# Sequential mutants of a 93-residue minibinder against an Actinomycetes protein-tyrosine-phosphatase

The target is a protein-tyrosine-phosphatase from Actinomycetes, and the binder is a 93-residue minibinder.

Target sequence: MTPPENDNQLHIVFVCTGNICRSPMAEIITHDAMETDMLDLLARVSSCGLGGWHVGQGADERAVAELRRGGHDGAHHRASQLGEEHMDADLFVAMDTGHRDALLERGIPEEKVRLMRSFDPNSPEDASVEDPFYGTEEDFERTRKEIDASVPGLLDWIRQQRD

Starting binder sequence: SRAETVEFFEELVEAVEDGEDYKDLGKEFMAFMSSLKKEDPKEFKELHGILDNVDATFREIAEDIAELLGLDLSDEQIDLFAEFIENFMKNMY

A model of the two together, with the target as the first chain:
Amino acid sequence: MTPPENDNQLHIVFVCTGNICRSPMAEIITHDAMETDMLDLLARVSSCGLGGWHVGQGADERAVAELRRGGHDGAHHRASQLGEEHMDADLFVAMDTGHRDALLERGIPEEKVRLMRSFDPNSPEDASVEDPFYGTEEDFERTRKEIDASVPGLLDWIRQQRD
Amino acid sequence: SRAETVEFFEELVEAVEDGEDYKDLGKEFMAFMSSLKKEDPKEFKELHGILDNVDATFREIAEDIAELLGLDLSDEQIDLFAEFIENFMKNMY
């Protein structure tokens, strides 16, 4: 008997460029919210980067600090590059429009790709989570808050897949 | 301004040629990009998009920046600039 949770579980993958700032924050915040709402049997989350520069590295220290301010633990994150282990995803969540376009160009079906902020009903059309790397603590805080605002809609999406 | 951006990158390539420390230059690059993000978001987005092109080689990224900004760089200068970009992306980005 195969483990039914893993075989029937939705797989959601968050994608940014380096997998050290935005997509680790989205993965960890979403994972914690899923546990709180008891959705972890229905779905699992992971994250990756389009680039491989940081594979095996932890999240950016500023992202870890911001996650901690939000009540989340980012210390165990290890960066990975988009690869075969992600191709079974039921949904790719792109952090910005460039990531979305790159996923589509790689042949991922349009119906399997959503912008992170598309799950926030108050966001503008095609809203991105901007790269905080060249910013300050305020940029990382904005990133966390934009993700926080999007997570309830993503959890609703998960519930709707179950019908 | 575009003129300020051109001057920054010309000085950066010269500093790389002179053997200045990549960590120090990376900090200057980060500070410049941070300032550009605030002061000229459109130009920041063009440069950021080139740097984030994961399908490009570092030499292609260097060439694309030079073309965008109209930099007149020799083949050796492009190679040196690409080496700086690679170091920055792997160690600081």

Every structure and every outcome described here is computed, not measured, so each statement about binding is a prediction.

## 1. K37Y

The first mutant replaces the lysine at position 37, in the binder's helix 2, with tyrosine. It comes out level with the starting design in the prediction, so the starting design remains the working design. K37 forms a salt bridge with the target's D139 and its side chain hydrogen-bonds to the backbone of the target's D131, although it also lies near the like-charged R142. Y37 gives up the salt bridge but hydrogen-bonds to D139 and R142 and rests against Y134, G135 and D139. The likely reading is that new aromatic packing and hydrogen bonds roughly repay the lost charge pairing.

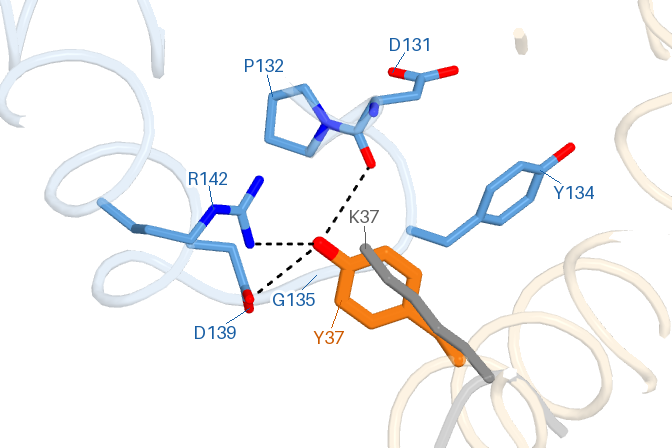
Close-up of K37Y, with the old side chain in gray, the new one in orange and the target's residues, including D131, Y134, D139 and R142, in blue. Throughout, dashed lines are the polar contacts of just the one model drawn; the text goes by what most predictions agree on, which may be fewer bonds.

## 2. M30R + A31E + M89A

This mutant combines two edits in helix 2, M30R and A31E, with one in helix 5, M89A. Predicted affinity stays about where it was, and the working design is unchanged. M30 packs against the target's F133. R30 keeps that contact but brings its positive charge close to the target's R62. Position 31 has no lasting contact with the target as alanine or as glutamate. At position 89, both methionine and the smaller alanine pack on the target's W53, and the backbone of A89 adds a hydrogen bond to H54. Elsewhere, the backbone of K90 gains a hydrogen bond to Q57, while Y93 loses its hydrogen bond to D131 and its packing on Y134. These gains and losses may offset one another, but the three edits cannot be separated.

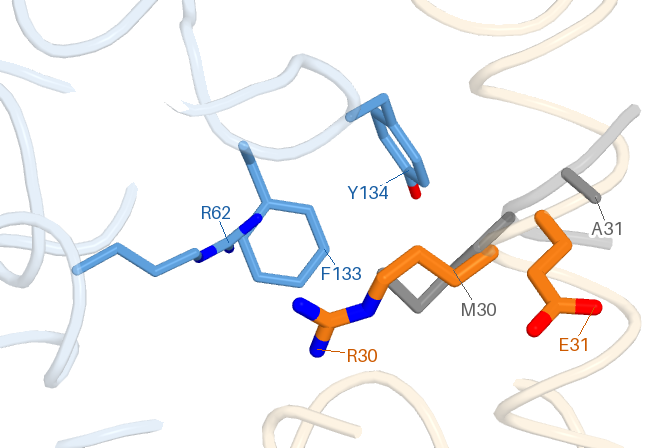
Close-up of M30R and A31E, with the target's R62, F133 and Y134.

## 3. H48N + D55N

Here two binder residues become asparagine: H48 in helix 3 and D55 in the loop that follows it. The mutant is predicted to impair binding relative to the working design, and neither edit is kept. H48 hydrogen-bonds to the target's D131 and packs on D131 and Y134, whereas N48 only grazes Y134. D55 forms a salt bridge with the target's R106, and N55 is left with little more than a glancing contact there. The neighboring D52 also loses its hydrogen bond and packing at T17. Asparagine has no charge with which to pair with R106, which may be part of the cost, though the share of each edit is unknown.

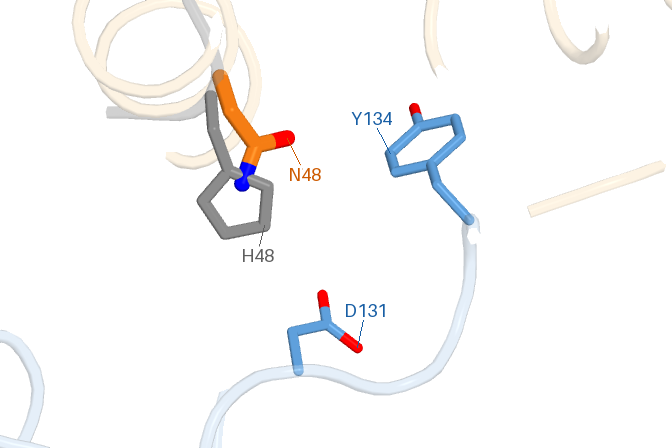
Close-up of H48N, with the target's D131 and Y134.

## 4. M30L + I78L

The next mutant places leucine at position 30 in helix 2 and at position 78 in helix 5. It ranks alongside the working design in the prediction, which therefore stays as it is. M30 packs on the target's F133, and L30 packs on both F133 and Y134. Position 78 makes no lasting contact with the target before or after the edit. One nonpolar side chain has replaced another at each site, which fits a small effect, even with the extra contact to Y134.

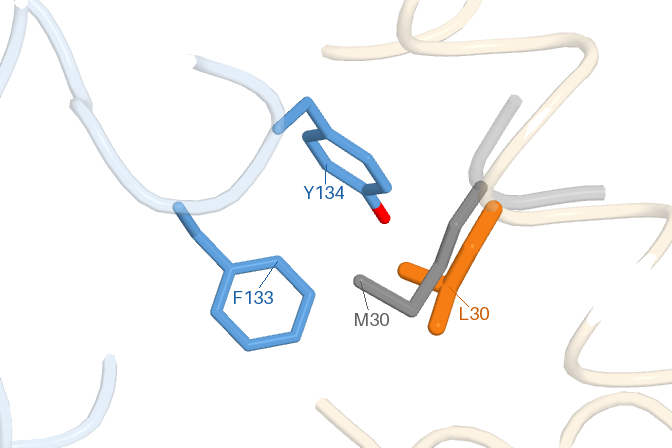
Close-up of M30L, with the target's F133 and Y134.

## 5. M30F

A single edit puts phenylalanine at position 30 of the binder. The mutant comes out ahead in the prediction and becomes the working design, so F30 is carried forward. Where M30 packs on the target's F133 alone, F30 packs on F133 and Y134 together. L30 touches the same pair without a predicted gain, so the number of neighbors cannot be the whole explanation. An aromatic ring meeting two aromatic residues is a plausible source of the difference.

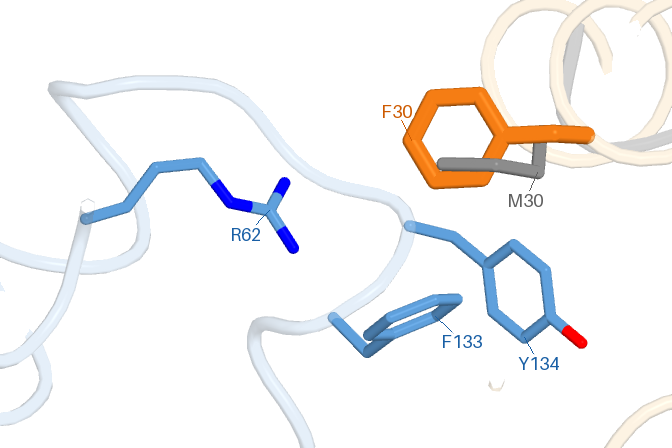
Close-up of M30F, with the target's R62, F133 and Y134.

## 6. F29L + L51I

Both edits in this mutant exchange one nonpolar residue for another, F29L in helix 2 and L51I in helix 3. It falls behind the working design in the prediction, and both are dropped. F29 and L51 each make only slight contact with the target's Y134, and their replacements make none that lasts. Other changes appear nearby: F58 of the binder no longer packs on the target's W53, D55 comes close to the like-charged E105, and D52 moves out of the neighborhood of D131. The lost packing on W53 may contribute, but the contacts do not show which edit is responsible.

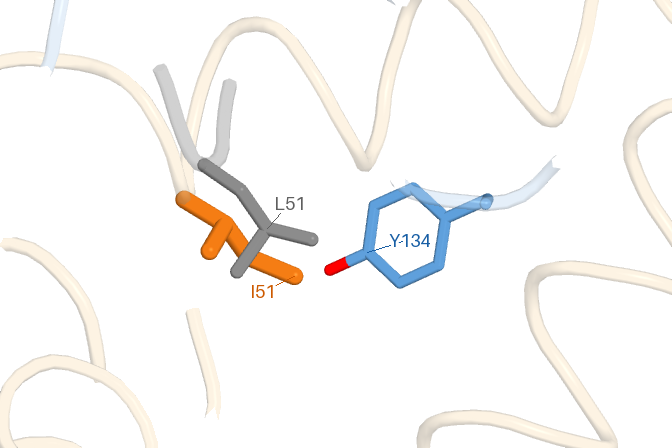
Close-up of L51I, with the target's Y134.

## 7. D52E + V54R + F88A

Three binder positions change at once: D52E in helix 3, V54R in the following loop and F88A in helix 5. The mutant is expected to hurt binding badly, and the working design stands. In that design, D52 hydrogen-bonds to and packs on the target's T17, while lying near the like-charged D131. V54 packs among L50, G51 and W53, and F88 packs on Y134. For the mutant, the prediction offers no reliable placement on the target, so its new contacts cannot be read. Arginine is much larger than valine and charged, so it may fit poorly among L50, G51 and W53. The individual contributions remain unresolved.

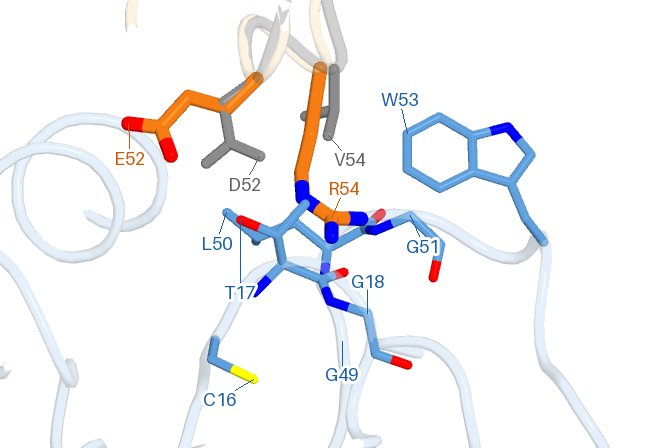
Close-up of V54R and D52E, with the variant laid onto the earlier design's pose, near the target's T17, L50, G51 and W53.

## 8. S34F + H48Y

This mutant introduces two aromatic residues, S34F in helix 2 and H48Y in helix 3. Predicted affinity decreases by a large margin, and neither edit enters the working design. The side chain of S34 hydrogen-bonds to the backbone of the target's Y134, and H48 hydrogen-bonds to D131 while packing on D131 and Y134. Again the model does not settle on a trustworthy arrangement, so what F34 and Y48 would touch is unknown. Phenylalanine is bulkier than serine and cannot make its side-chain hydrogen bond, which may matter here, but the two edits were not tested apart.

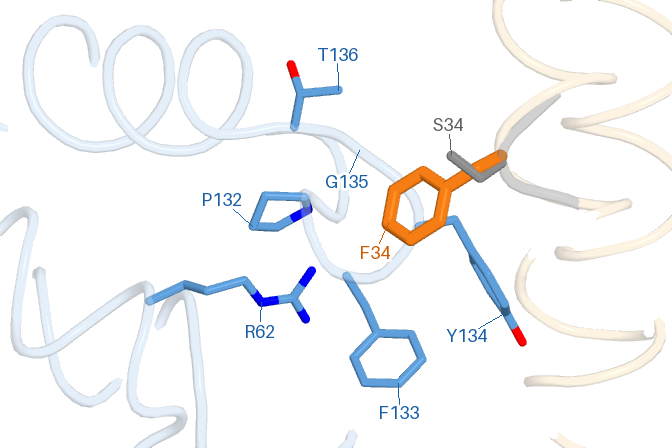
Close-up of S34F, with the variant laid onto the earlier design's pose, near the target's F133, Y134 and G135.

## 9. H48K + Y93R

Two positively charged residues enter the binder, K48 in helix 3 and R93 in the loop at the C-terminal end. The pair is predicted to improve binding, and both edits join the working design. H48 and Y93 each hydrogen-bond to the target's D131, whereas K48 and R93 each form a salt bridge with it. K48 still packs on D131 but loses contact with Y134 and lies near the like-charged R22. R93 keeps the packing on F133, but the contact with Y134 and the backbone hydrogen bond to H54 are lost. The backbone of K90 gains a hydrogen bond to Q57, and D52 loses its own to T17. Stronger charge pairing with D131 is a reasonable explanation for the gain, though the two edits share the credit.

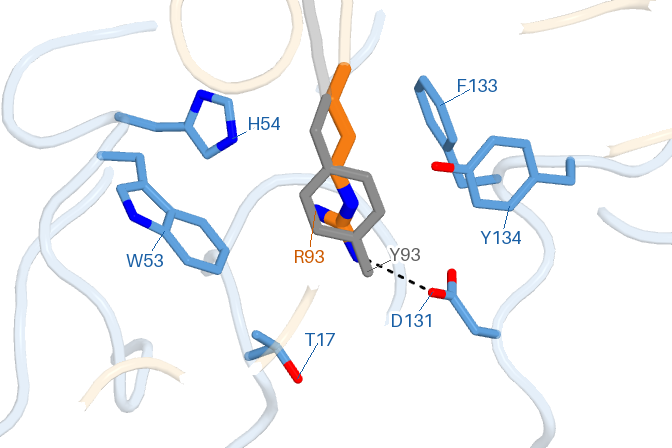
Close-up of Y93R, with the target's H54, D131, F133 and Y134.

## 10. F29L + F88Y + N91K

This mutant brings back F29L in helix 2, now accompanied by F88Y and N91K in helix 5. It comes out ahead of the working design in the prediction, and all three edits are carried forward. F88 packs on the target's Y134; Y88 does the same and adds a hydrogen bond to it. L29 gives up a faint contact with Y134, and position 91 has no lasting contact with either residue. K48 now packs on Y134 as well. The added polar group on Y88 may help by allowing a hydrogen bond without loss of the aromatic ring, but the improvement belongs to the set.

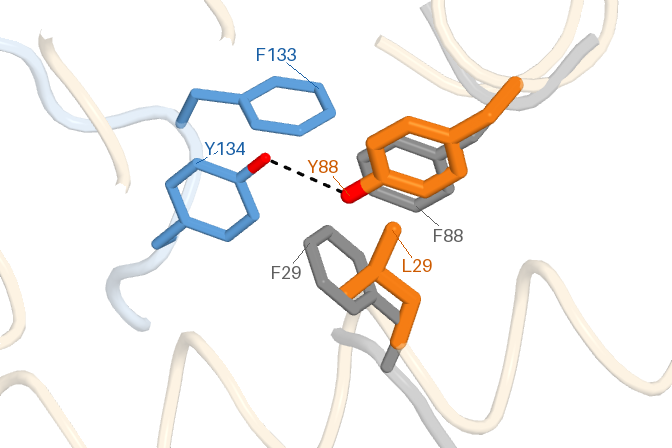
Close-up of F88Y and F29L, with the target's F133 and Y134.

## 11. D52E + Y88F + R93D

The edits here are D52E in helix 3, Y88F in helix 5 and R93D in the C-terminal loop. Together they are predicted to impair binding, and the working design is retained. E52 packs on the target's W53 but, like D52, lies near the negatively charged D131. F88 loses the hydrogen bond to Y134 and scarcely meets that residue. R93 has a salt bridge with D131, packing on F133 and Y134, and a backbone hydrogen bond to H54; D93 keeps no lasting contact. M92 picks up packing on F133. Reversing the charge at position 93 removes the attraction to D131, a likely part of the loss, although the edits are not separated.

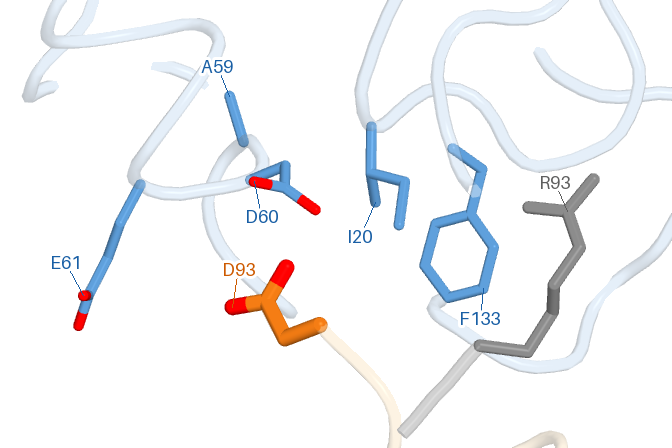
Close-up of R93D, with the old binder laid onto the new pose, near the target's I20, D60 and F133.

## 12. F44I

One residue changes in this mutant, the phenylalanine at position 44 in helix 3, which becomes isoleucine. The mutant falls behind in the prediction, and F44 stays. F44 packs on the target's Y134, while I44 hardly reaches it. Some contacts appear elsewhere: the side chain of K37 hydrogen-bonds to the backbone of D131, K37 packs on G135, and D52 packs on T17. They evidently do not compensate. Since this is a single edit, the predicted loss can be assigned to it, and the missing aromatic ring against Y134 is the probable cause.

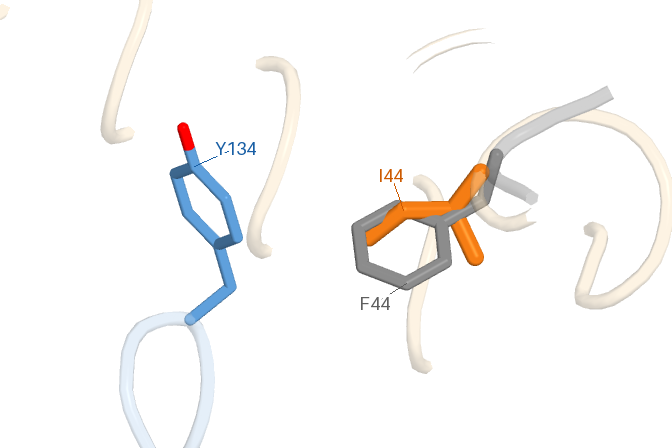
Close-up of F44I, with the target's Y134.

## 13. D52R + R93G

This mutant adds a positive charge in helix 3 with D52R and removes one from the C-terminal loop with R93G. Binding is expected to suffer heavily, and the working design does not change. R52 makes appreciable contacts of its own: it packs on the target's T17 and W53 and forms a salt bridge with D131, though it also sits near R22. G93 merely brushes I20, H54, D60 and F133, in place of the salt bridge, packing and backbone hydrogen bond made by R93. K48 also loses its packing on D131. Glycine has no side chain to replace what arginine provides, which may explain much of the drop, but the contacts alone do not account for its size.

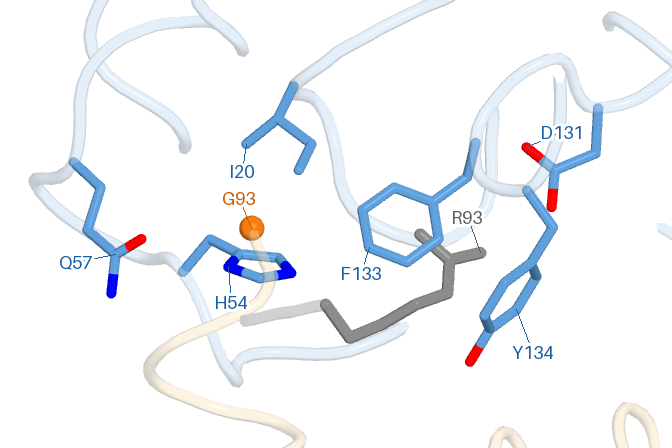
Close-up of R93G, with the target's H54, D131, F133 and Y134.

## 14. K90R

Position 90, in helix 5, changes from lysine to arginine. Predicted affinity is essentially unchanged, and K90 is kept. Both residues use their backbone to hydrogen-bond to the target's Q57. Because the side chain does not make that bond and the positive charge is preserved, a neutral result is unsurprising.

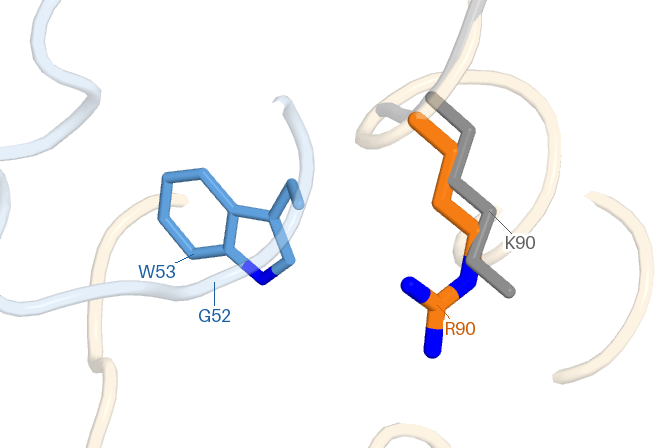
Close-up of K90R, with the target's G52 and W53.

## 15. D52N + D55N + F58Y

This mutant neutralizes two aspartates, D52 in helix 3 and D55 in the adjoining loop, and adds F58Y in helix 4. It is predicted to bind less well than the working design, which is left intact. N52 packs on the target's T17 and no longer places a negative charge near D131. N55 loses the salt bridge with R106 and has no lasting contact. Tyrosine at 58 packs on W53 just as phenylalanine does. The lost charge pairing with R106 is the clearest candidate for the decline, though not an isolated one.

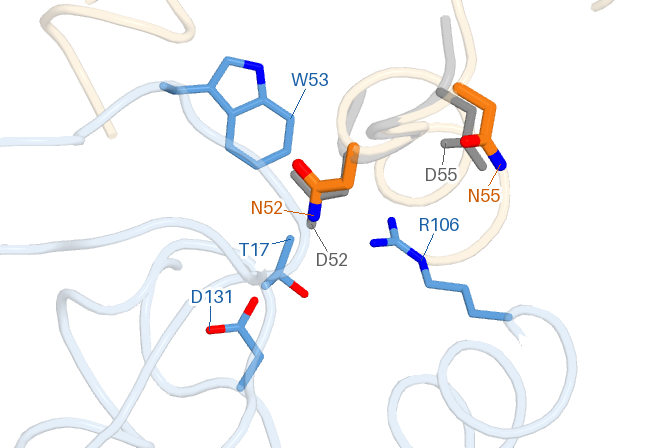
Close-up of D52N and D55N, with the target's T17, W53, R106 and D131.

## 16. K48H

A single edit returns position 48, in helix 3, from lysine to histidine. The mutant comes out behind in the prediction, so K48 remains. H48 hydrogen-bonds to the target's D131 and packs on D131 and Y134. K48 has the same packing but forms a salt bridge with D131, despite lying near R22. With the packing alike, the salt bridge is the likely advantage of lysine.

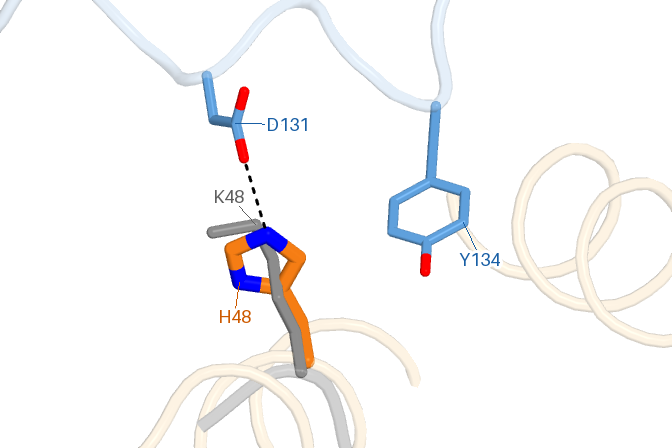
Close-up of K48H, with the target's D131 and Y134.

## The final design

The best design overall is the one reached with mutant 10. It carries F29L, M30F, H48K, F88Y, N91K and Y93R, and its predicted affinity is far higher than that of the starting design.

Final binder sequence: SRAETVEFFEELVEAVEDGEDYKDLGKELFAFMSSLKKEDPKEFKELKGILDNVDATFREIAEDIAELLGLDLSDEQIDLFAEFIENYMKKMR

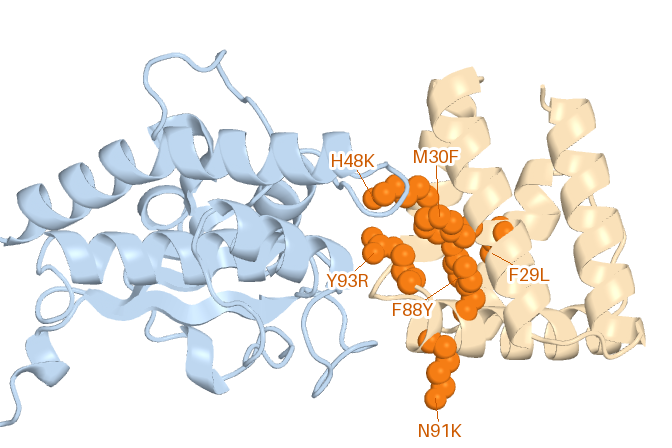
The whole final complex, with the target in pale blue, the binder in pale orange and the side chains that differ from the start shown as orange spheres.

## What this target wants from a binder

The predictions favor an aromatic surface against the target's F133 and Y134. Phenylalanine does best of the residues tried at position 30, and at position 44 it outperforms isoleucine; both findings rest on single edits. Tyrosine at 88 belongs to an improving set, while phenylalanine and alanine there appear only in losing combinations, so its preference is probable but not isolated.

Around the target's D131, the predictions favor positive charge. Lysine beats histidine at position 48 in a direct comparison. Arginine at 93 arrives in an improving pair, and aspartate or glycine there accompanies a loss. Position 37 is more tolerant, since lysine and tyrosine rank equally.

An acidic residue at position 55 suits the target's R106, and both mutants with asparagine there lose ground, always alongside other edits. Aspartate at 52 also looks worth keeping, since glutamate, asparagine and arginine all occur in losing combinations, but its contacts do not explain why. Near L50, G51 and W53, small, nonpolar V54 is the safer choice, and S34 is best left small and polar; the bulky replacements at these two positions each belong to a mutant with a severe predicted loss.

Some positions offer little guidance. K90 contacts the target through its backbone and accepts arginine freely. Leucine at 29 appears in one losing and one improving mutant, so its own effect remains open. Overall, the advice is to keep aromatic rings against F133 and Y134, positive charge near D131 and negative charge near R106, and to avoid bulk in the V54 and S34 positions.